# Designing a minibinder for an EF-Ts dimerisation domain

An exposed strand edge offers backbone groups that need hydrogen bonds, while the helices beside it present nonpolar side chains mixed with charged ones. A binder must suit both surfaces at once. That is the problem at this site on a translation elongation factor EFTs/EF1B dimerisation domain-containing protein from a marine sediment metagenome.

Target sequence: MITVANTKEFNEFTKDIAMQITASNPKFISREDVPTGIIEKEKEIFYAQVEKSGKPAPIIEKIVEGKLEKYFQTNCLKEQLFIKDNSKNINQLLLELITKLGENIVIKRFARFQLGEEI

Starting 68-residue minibinder: MKLTVNLSNGTEVVVDAEGAEEEITEEVREAIESMAAESDDDNYQISLLPMPDGTKVIVLIEFSEDDQ

Structure prediction before any mutation:
């Protein structure tokens, strides 16, 4: 609904999302958007980081799974902690907005263009 | 401020941006056009938000009952 787009709450949300994207530079909206090939590459890196730890294989597996979870929380916008209120992530912020406005709102795409702040 | 951007496919997009008219580059315009093409009806909003550090963020938001 275009009328929802004229609300103060929606406009504040779009500004908050833009700040989040600028500051945290997410690569994806949700973890379901991450290609399997990238997940496999990240897991290879994580295994390499802990392979020489001397820990048993089951412990290494758990550490790698934890690192992958953190990868999603870092790189997926909806899973990032909201920079203005770390008690919630972006998905929770979105759900609060949907409830308040009574309209389903979907972040479909984003693009971040850094024009170079270095002179 | 709000700008109306007329795209090559006949779509009009309202862009919420401060001073963005001078900074709508070909790259940004192509991104806006691509996002508008992904939405099959008029129930969306594209926002172009220039940030203080020179970063520009474009967000496509859809309003849909399919996502309950």
């Amino acid at each position: 609904m275009i009328t929802v787009a004229n609300t103060k709450e929606f406009n504040e949300f779009t500004k908050d999302i833009a700040m989040q994207i600028t500051a945290s530079n997410p690569k994806f909206i949700s973890r379901e958007d991450v290609p399997t090939g990238i997940i496999e590459k990240e897991k290879e890196i994580f295994y390499a980081q802990v392979e020489k730890s001397g820990k048993p294989a089951p412990i290494i597996e758990k550490i790698v799974e934890g690192k992958l979870e953190k990868y999603f929380q870092t790189n997926c916008l909806k899973e990032q902690l909201f920079i203005k209120d770390n008690s919630k992530n972006i998905n929770q912020l979105l759900l609060e907005l949907i409830t308040k406005l009574g309209e389903n709102i979907v972040i479909k795409r984003f693009a971040r263009f850094q024009l170079g702040e270095e002179i | 401020m709000k700008l109306t951007v007329n795209l090559s496919n006949g779509t009009e997009v309202v862009v919420d941006a401060e001073g963005a008219e001078e900074e709508i580059t070909e790259e940004v315009r192509e991104a806006i056009e691509s996002m508008a093409a992904e939405s099959d009806d008029d129930n969306y909003q594209i926002s172009l938000l220039p940030m203080p550090d020179g970063t520009k963020v474009i967000v496509l938001i859809e309003f849909s009952e399919d996502d309950q």

Every structure and binding verdict here is a prediction from a modelled interface, not a measurement.

At the start, the binder's fourth strand pairs with the target backbone between N104 and F113. Its third and fourth strands cover the target's helices, and its helix lies against the target strand from R109 to F113. All mutations are in the binder.

## Trial 1

Would the V28I/A31V/I61Y variant outcompete the starting design for the target?

Yes, it is predicted to, and it becomes the best design so far. On the fourth strand, I61 touches target F10 and F13, whereas Y61 also reaches target T14 and I107. The ring plausibly fills more of the space between helix and strand, though its effect is not isolated. In the binder's helix, V31 keeps alanine's contact with target F113, and I28 has no lasting partner.

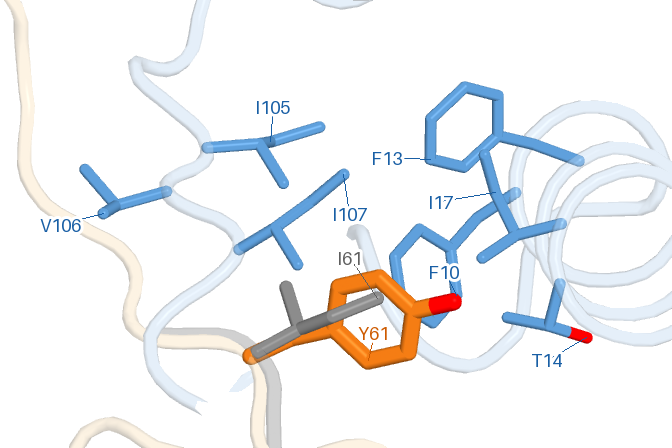
I61Y, with the old side chain gray and the new one orange, near target F10, F13, T14 and I107 in blue. These views use one predicted model apiece and draw its polar contacts as dashes; the text counts only contacts that most of the models share.

## Trial 2

Against the best design so far, is E18V/L49F/L60I/Y61R better, worse or tied?

It is predicted to be far worse and is dropped. No reliable bound arrangement emerges, so only the old contacts offer clues. Y61R may force a charge against the rings of target F10 and F13, and E18V removes a loop's salt bridge to target K15. The two replaced leucines also sit at the interface, so the cause stays uncertain.

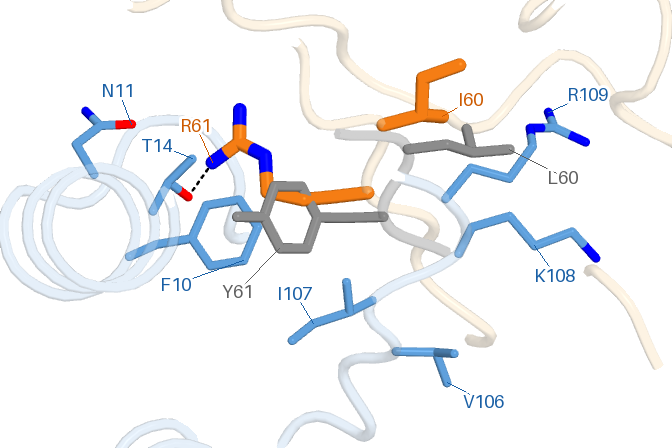
Y61R and L60I beside target F10, T14, I107, K108 and R109.

## Trial 3

Does M35F/L49Q/V57I gain or lose affinity for the target?

Neither: predicted affinity is about unchanged, and the best design so far stays. In the helix, F35 meets target R109 and F110 just as methionine does. On the third strand, Q49 keeps target A18 but gives up T14 and K15, while I57 on the fourth adds target R112. These changes may offset one another, or each may matter little.

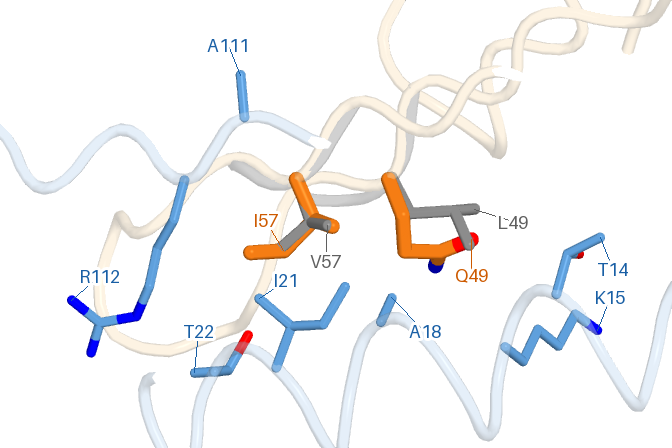
V57I and L49Q near target T14, K15, A18, I21 and R112.

## Trial 4

How does V13M/E27F/V31A/S47V fare against the best design so far?

It fares better in the prediction, and all four mutations carry forward. F27 replaces a charged helix residue beside target F113 with a ring, plausibly a better partner, and the restored A31 still touches that residue. On the third strand, V47 rests against target T14, which serine only grazes. M13 makes no stable contact.

Binder M1, K2 and L3 now engage target L115, G116 and F113, respectively, although salt bridges to target K15 and K108 disappear. No single mutation can take the credit.

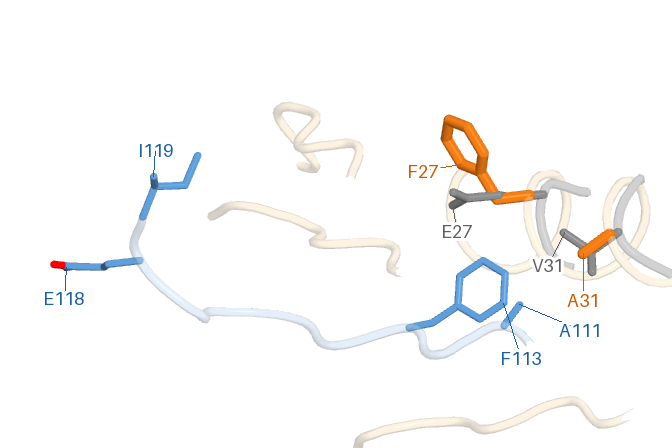
E27F and V31A near target A111 and F113.

## Trial 5

Would S8W/Q45D/K56A/L60F outcompete the best design so far?

No, it is predicted to lose and is set aside. Binder S8, in a loop, bonds to the backbone of target F110 through both its main chain and its hydroxyl. W8 keeps the packing but loses the side-chain bond. F60 stays paired with the target strand but no longer leans on target K108. Either loss could matter, while D45 and A56 retain their predecessors' contacts.

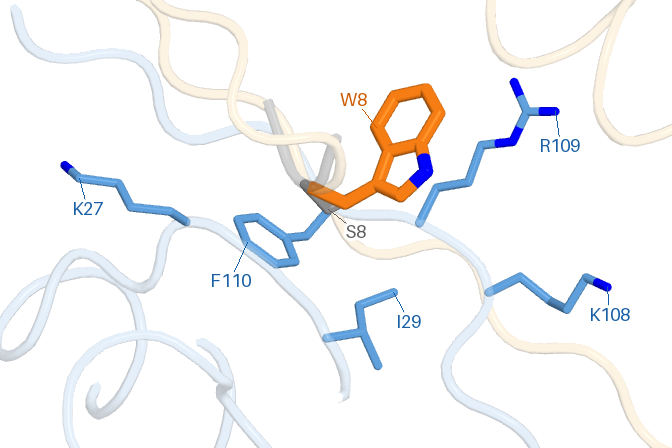
S8W beside target I29, R109 and F110.

## Trial 6

Which describes S8P/N43D/I58V against the best design so far: better, worse or a tie?

Worse, by a large predicted margin, so nothing is kept. P8 loses serine's hold on target I29, R109 and F110. Proline has neither a backbone NH nor a hydroxyl, which may explain this. The binder shifts, and its first three residues lose their contacts. Loop residue D43 now touches target M1, while V58 keeps isoleucine's contacts with target A111 and F113.

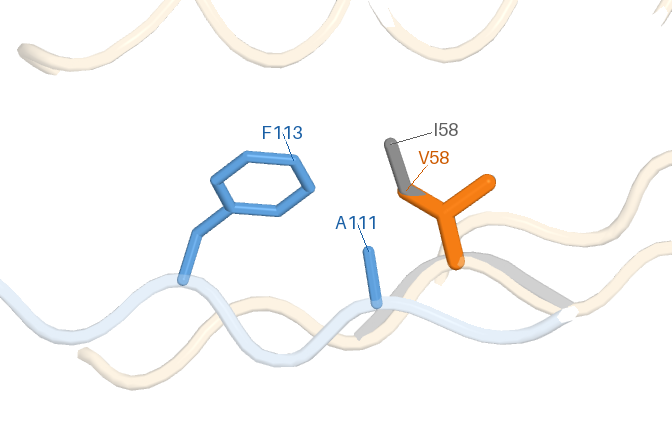
I58V beside target A111 and F113.

## Trial 7

Is affinity gained or lost with G10D/M51W/I58F?

Much predicted affinity is lost, and the variant is discarded. D10, on the second strand, touches target F28 but lacks glycine's backbone bond to target K27, which may need glycine's flexibility. W51 keeps target M19 and T22 but loses A18. F58 still meets target F113, yet binder F27 no longer does, suggesting crowding around that ring.

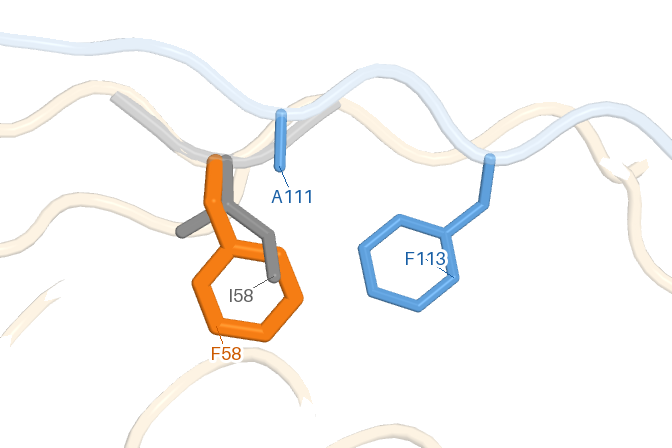
I58F next to target A111 and F113.

## Trial 8

How does S8P/V59I/F63R compare with the best design so far?

It fares far worse in the model and is not retained. Proline again accompanies a detached loop and a shifted binder. On the fourth strand, R63 gives up target V4 for a hydrogen bond to target N6 and a salt bridge to target E103. I59 settles against target I17, A18 and I21. These additions apparently cannot make up for the losses.

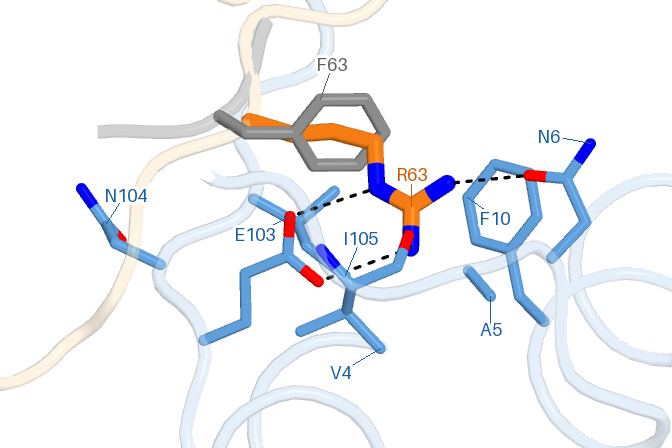
F63R among target V4, N6, F10, E103 and I105.

## Trial 9

Would S8D/Y61M/E65D beat the best design so far for the target?

No, it is expected to lose, so the mutations are dropped. D8 gains a salt bridge to target R109 and still bonds to target F110 through its side chain, but the main-chain bond is gone. M61 touches the same residues as tyrosine, though a flexible chain may fill the space less well. D65 escapes the like charge of target E103 without rescuing the variant.

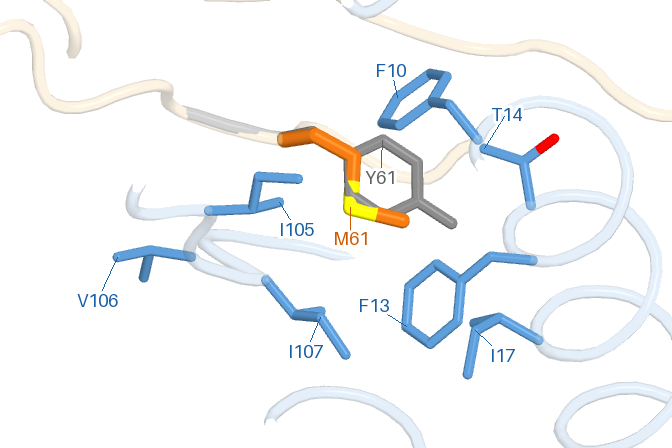
Y61M near target F10, F13, T14 and I107.

## Trial 10

Should I58V/V59T be tagged better, worse or tied against the best design so far?

Better, by prediction, and both fourth-strand mutations carry forward. V58 preserves the backbone bond to target A111 and the packing against target F113. T59, like valine, only brushes the target. Elsewhere, binder F63 gains contact with target E103, and binder E65 no longer sits close to that like charge. The mutated residues' own contacts do not explain the gain.

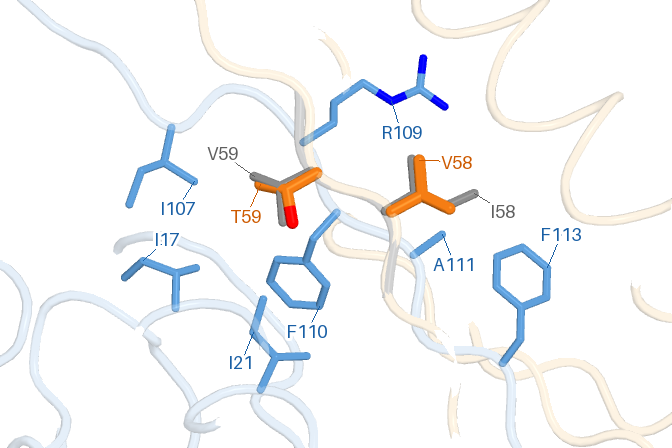
I58V and V59T near target I21, I107, A111 and F113.

## Trial 11

Does A31D/V47Y raise or lower affinity?

It lowers predicted affinity, and neither mutation is kept. D31 loses alanine's contact with target F113, plausibly because a carboxylate prefers water to an aromatic face. Y47 reaches target F10 as well as T14, but the wider contact brings no net benefit in this pairing.

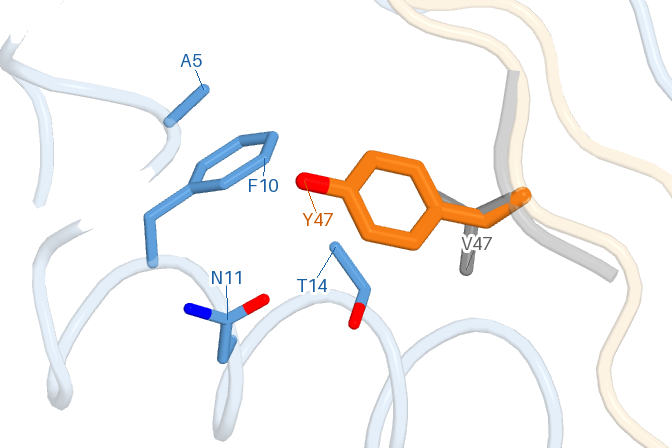
V47Y beside target F10 and T14.

## Trial 12

How does D53G/K56F/F63L fare relative to the best design so far?

It is predicted to fare worse and is set aside. L63 holds target F10 and I105 but loses V4, A5 and E103, suggesting that leucine is too small to span this patch. The decline comes despite a new backbone hydrogen bond from loop residue G53 to target Q114 and new packing of F56 against target F113.

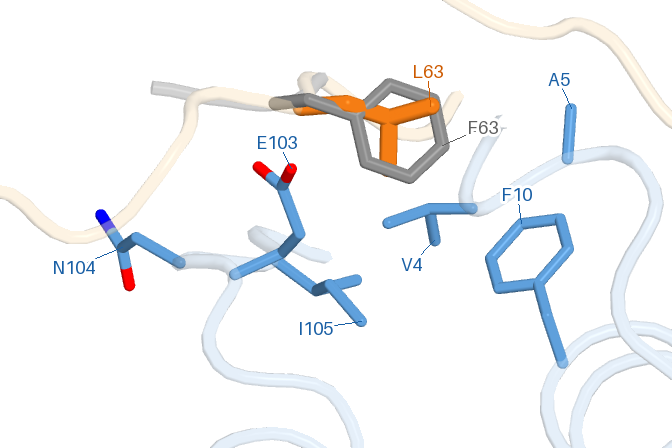
F63L among target V4, A5, F10, E103 and I105.

## Trial 13

Would L3I/N6Y/G10T outcompete the best design so far?

No, it is predicted to lose heavily and is discarded. On the first strand, I3 adds contact with target L115, and Y6 lies against target R112. However, T10 loses the backbone bond to target K27, which passes to binder N9, and binder K2 and T4 unpair from target G116 and Q114. Replacing glycine may distort this region, though the other mutations could contribute.

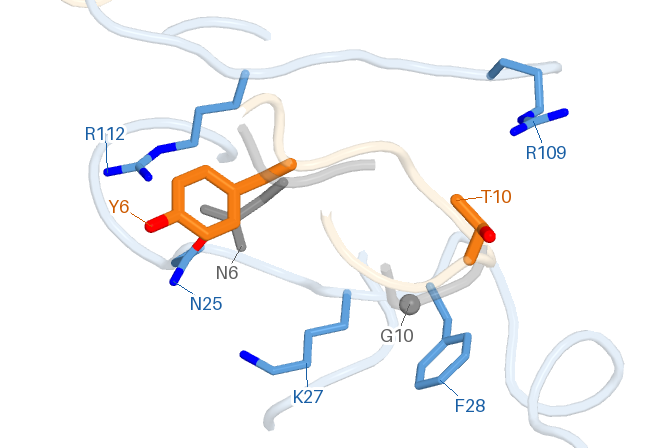
N6Y and G10T near target K27, R109 and R112.

## Trial 14

Is E38L/I46L better than, worse than or level with the best design so far?

It is far worse in the prediction and is dropped. Helix residue E38 forms a salt bridge with target R109. L38 offers packing and a backbone hydrogen bond there, but cannot balance the charge. Third-strand position 46 has no lasting target contact either way, although an effect on the binder's fold cannot be excluded.

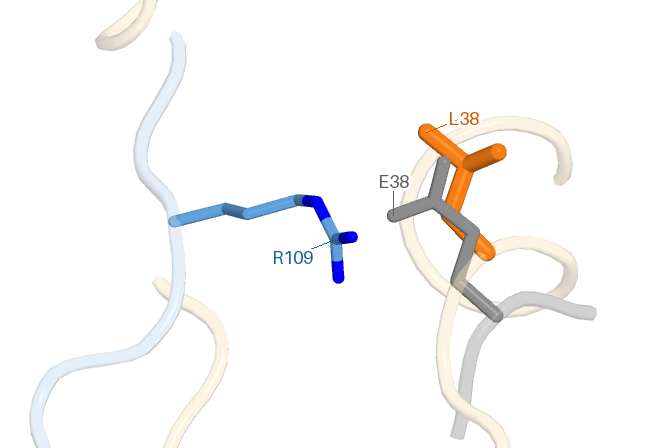
E38L beside target R109.

## Trial 15

Does I28A/A31V/L49Q/K56S gain or lose affinity?

It loses predicted affinity, so the best design so far stands. Q49 again gives up target T14 and K15. A28 and V31 still touch target F113, and S56 keeps the backbone bond to it. Since L49Q also appears in a tie and A31V in an improvement, the contacts do not settle the cause. Shrinking binder I28 may loosen the helix's packing.

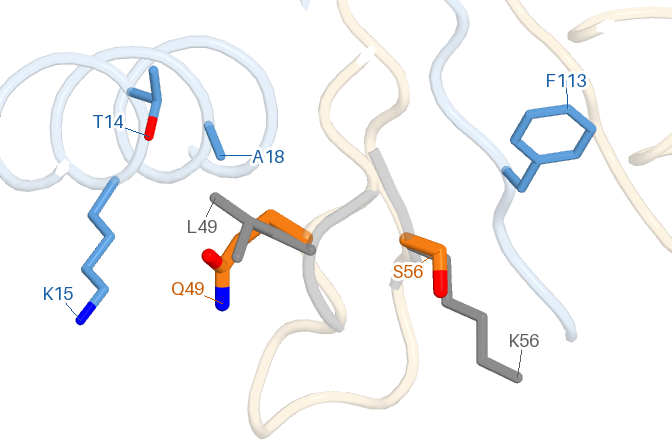
L49Q and K56S near target T14, K15, A18 and F113.

## Trial 16

Briefly, how does M1Q/N6D/N9Y/E38W fare against the best design so far?

It fares far worse in the model and is not kept. W38 and loop residue Y9 both lie against target R109, but the salt bridge to it is gone. D6 adds salt bridges to target K27 and R112, and Q1 still touches target L115. As in trial 14, losing the arginine's acidic partner is a plausible cause, though not an isolated one.

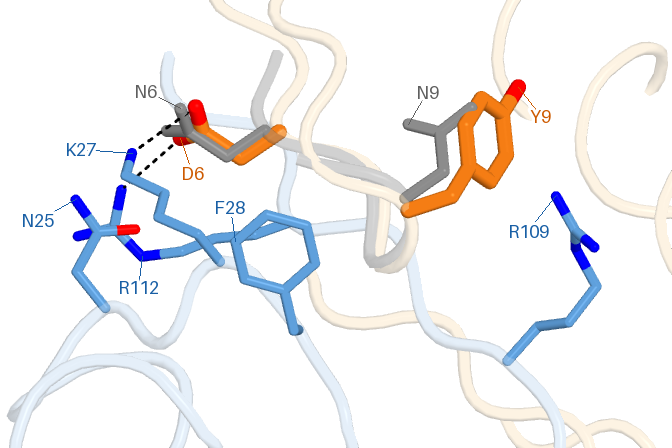
N6D and N9Y near target K27, R109 and R112.

## What this target wants from a binder

The overall best design comes from trial 10 and is predicted to bind far better than the start. It carries V13M/E27F/V28I/S47V/I58V/V59T/I61Y.

Final sequence: MKLTVNLSNGTEMVVDAEGAEEEITEFIREAIESMAAESDDDNYQIVLLPMPDGTKVVTLYEFSEDDQ

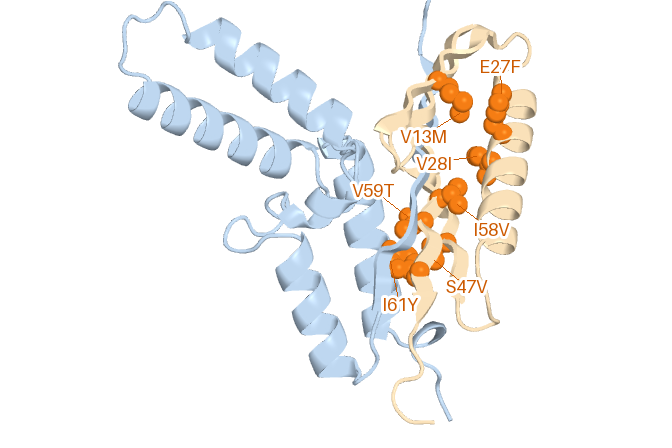
The final complex, with the target pale blue, the binder pale orange and side chains that differ from the start as orange spheres.

The predictions favor backbone pairing with the target through both the first and fourth binder strands, supported by S8 at target F110 and G10 at target K27. Every variant replacing that serine or glycine has weaker predicted binding, although mutations always come in groups and individual preferences remain inferences.

Against the target's helices, they favor aromatic side chains at binder positions 61 and 63, with moderately sized nonpolar ones at 47, 49 and 51. Around target F113, they favor a nonpolar cluster of binder F27, I28, A31 and V58. Target R109 appears best served by an acidic partner at binder position 38.

In the binder, the predictions argue against proline at 8, charge at 31, 61 or 63, and a bulky ring at 58. They also discourage trading backbone hydrogen bonds or the E38 salt bridge for extra side-chain contact.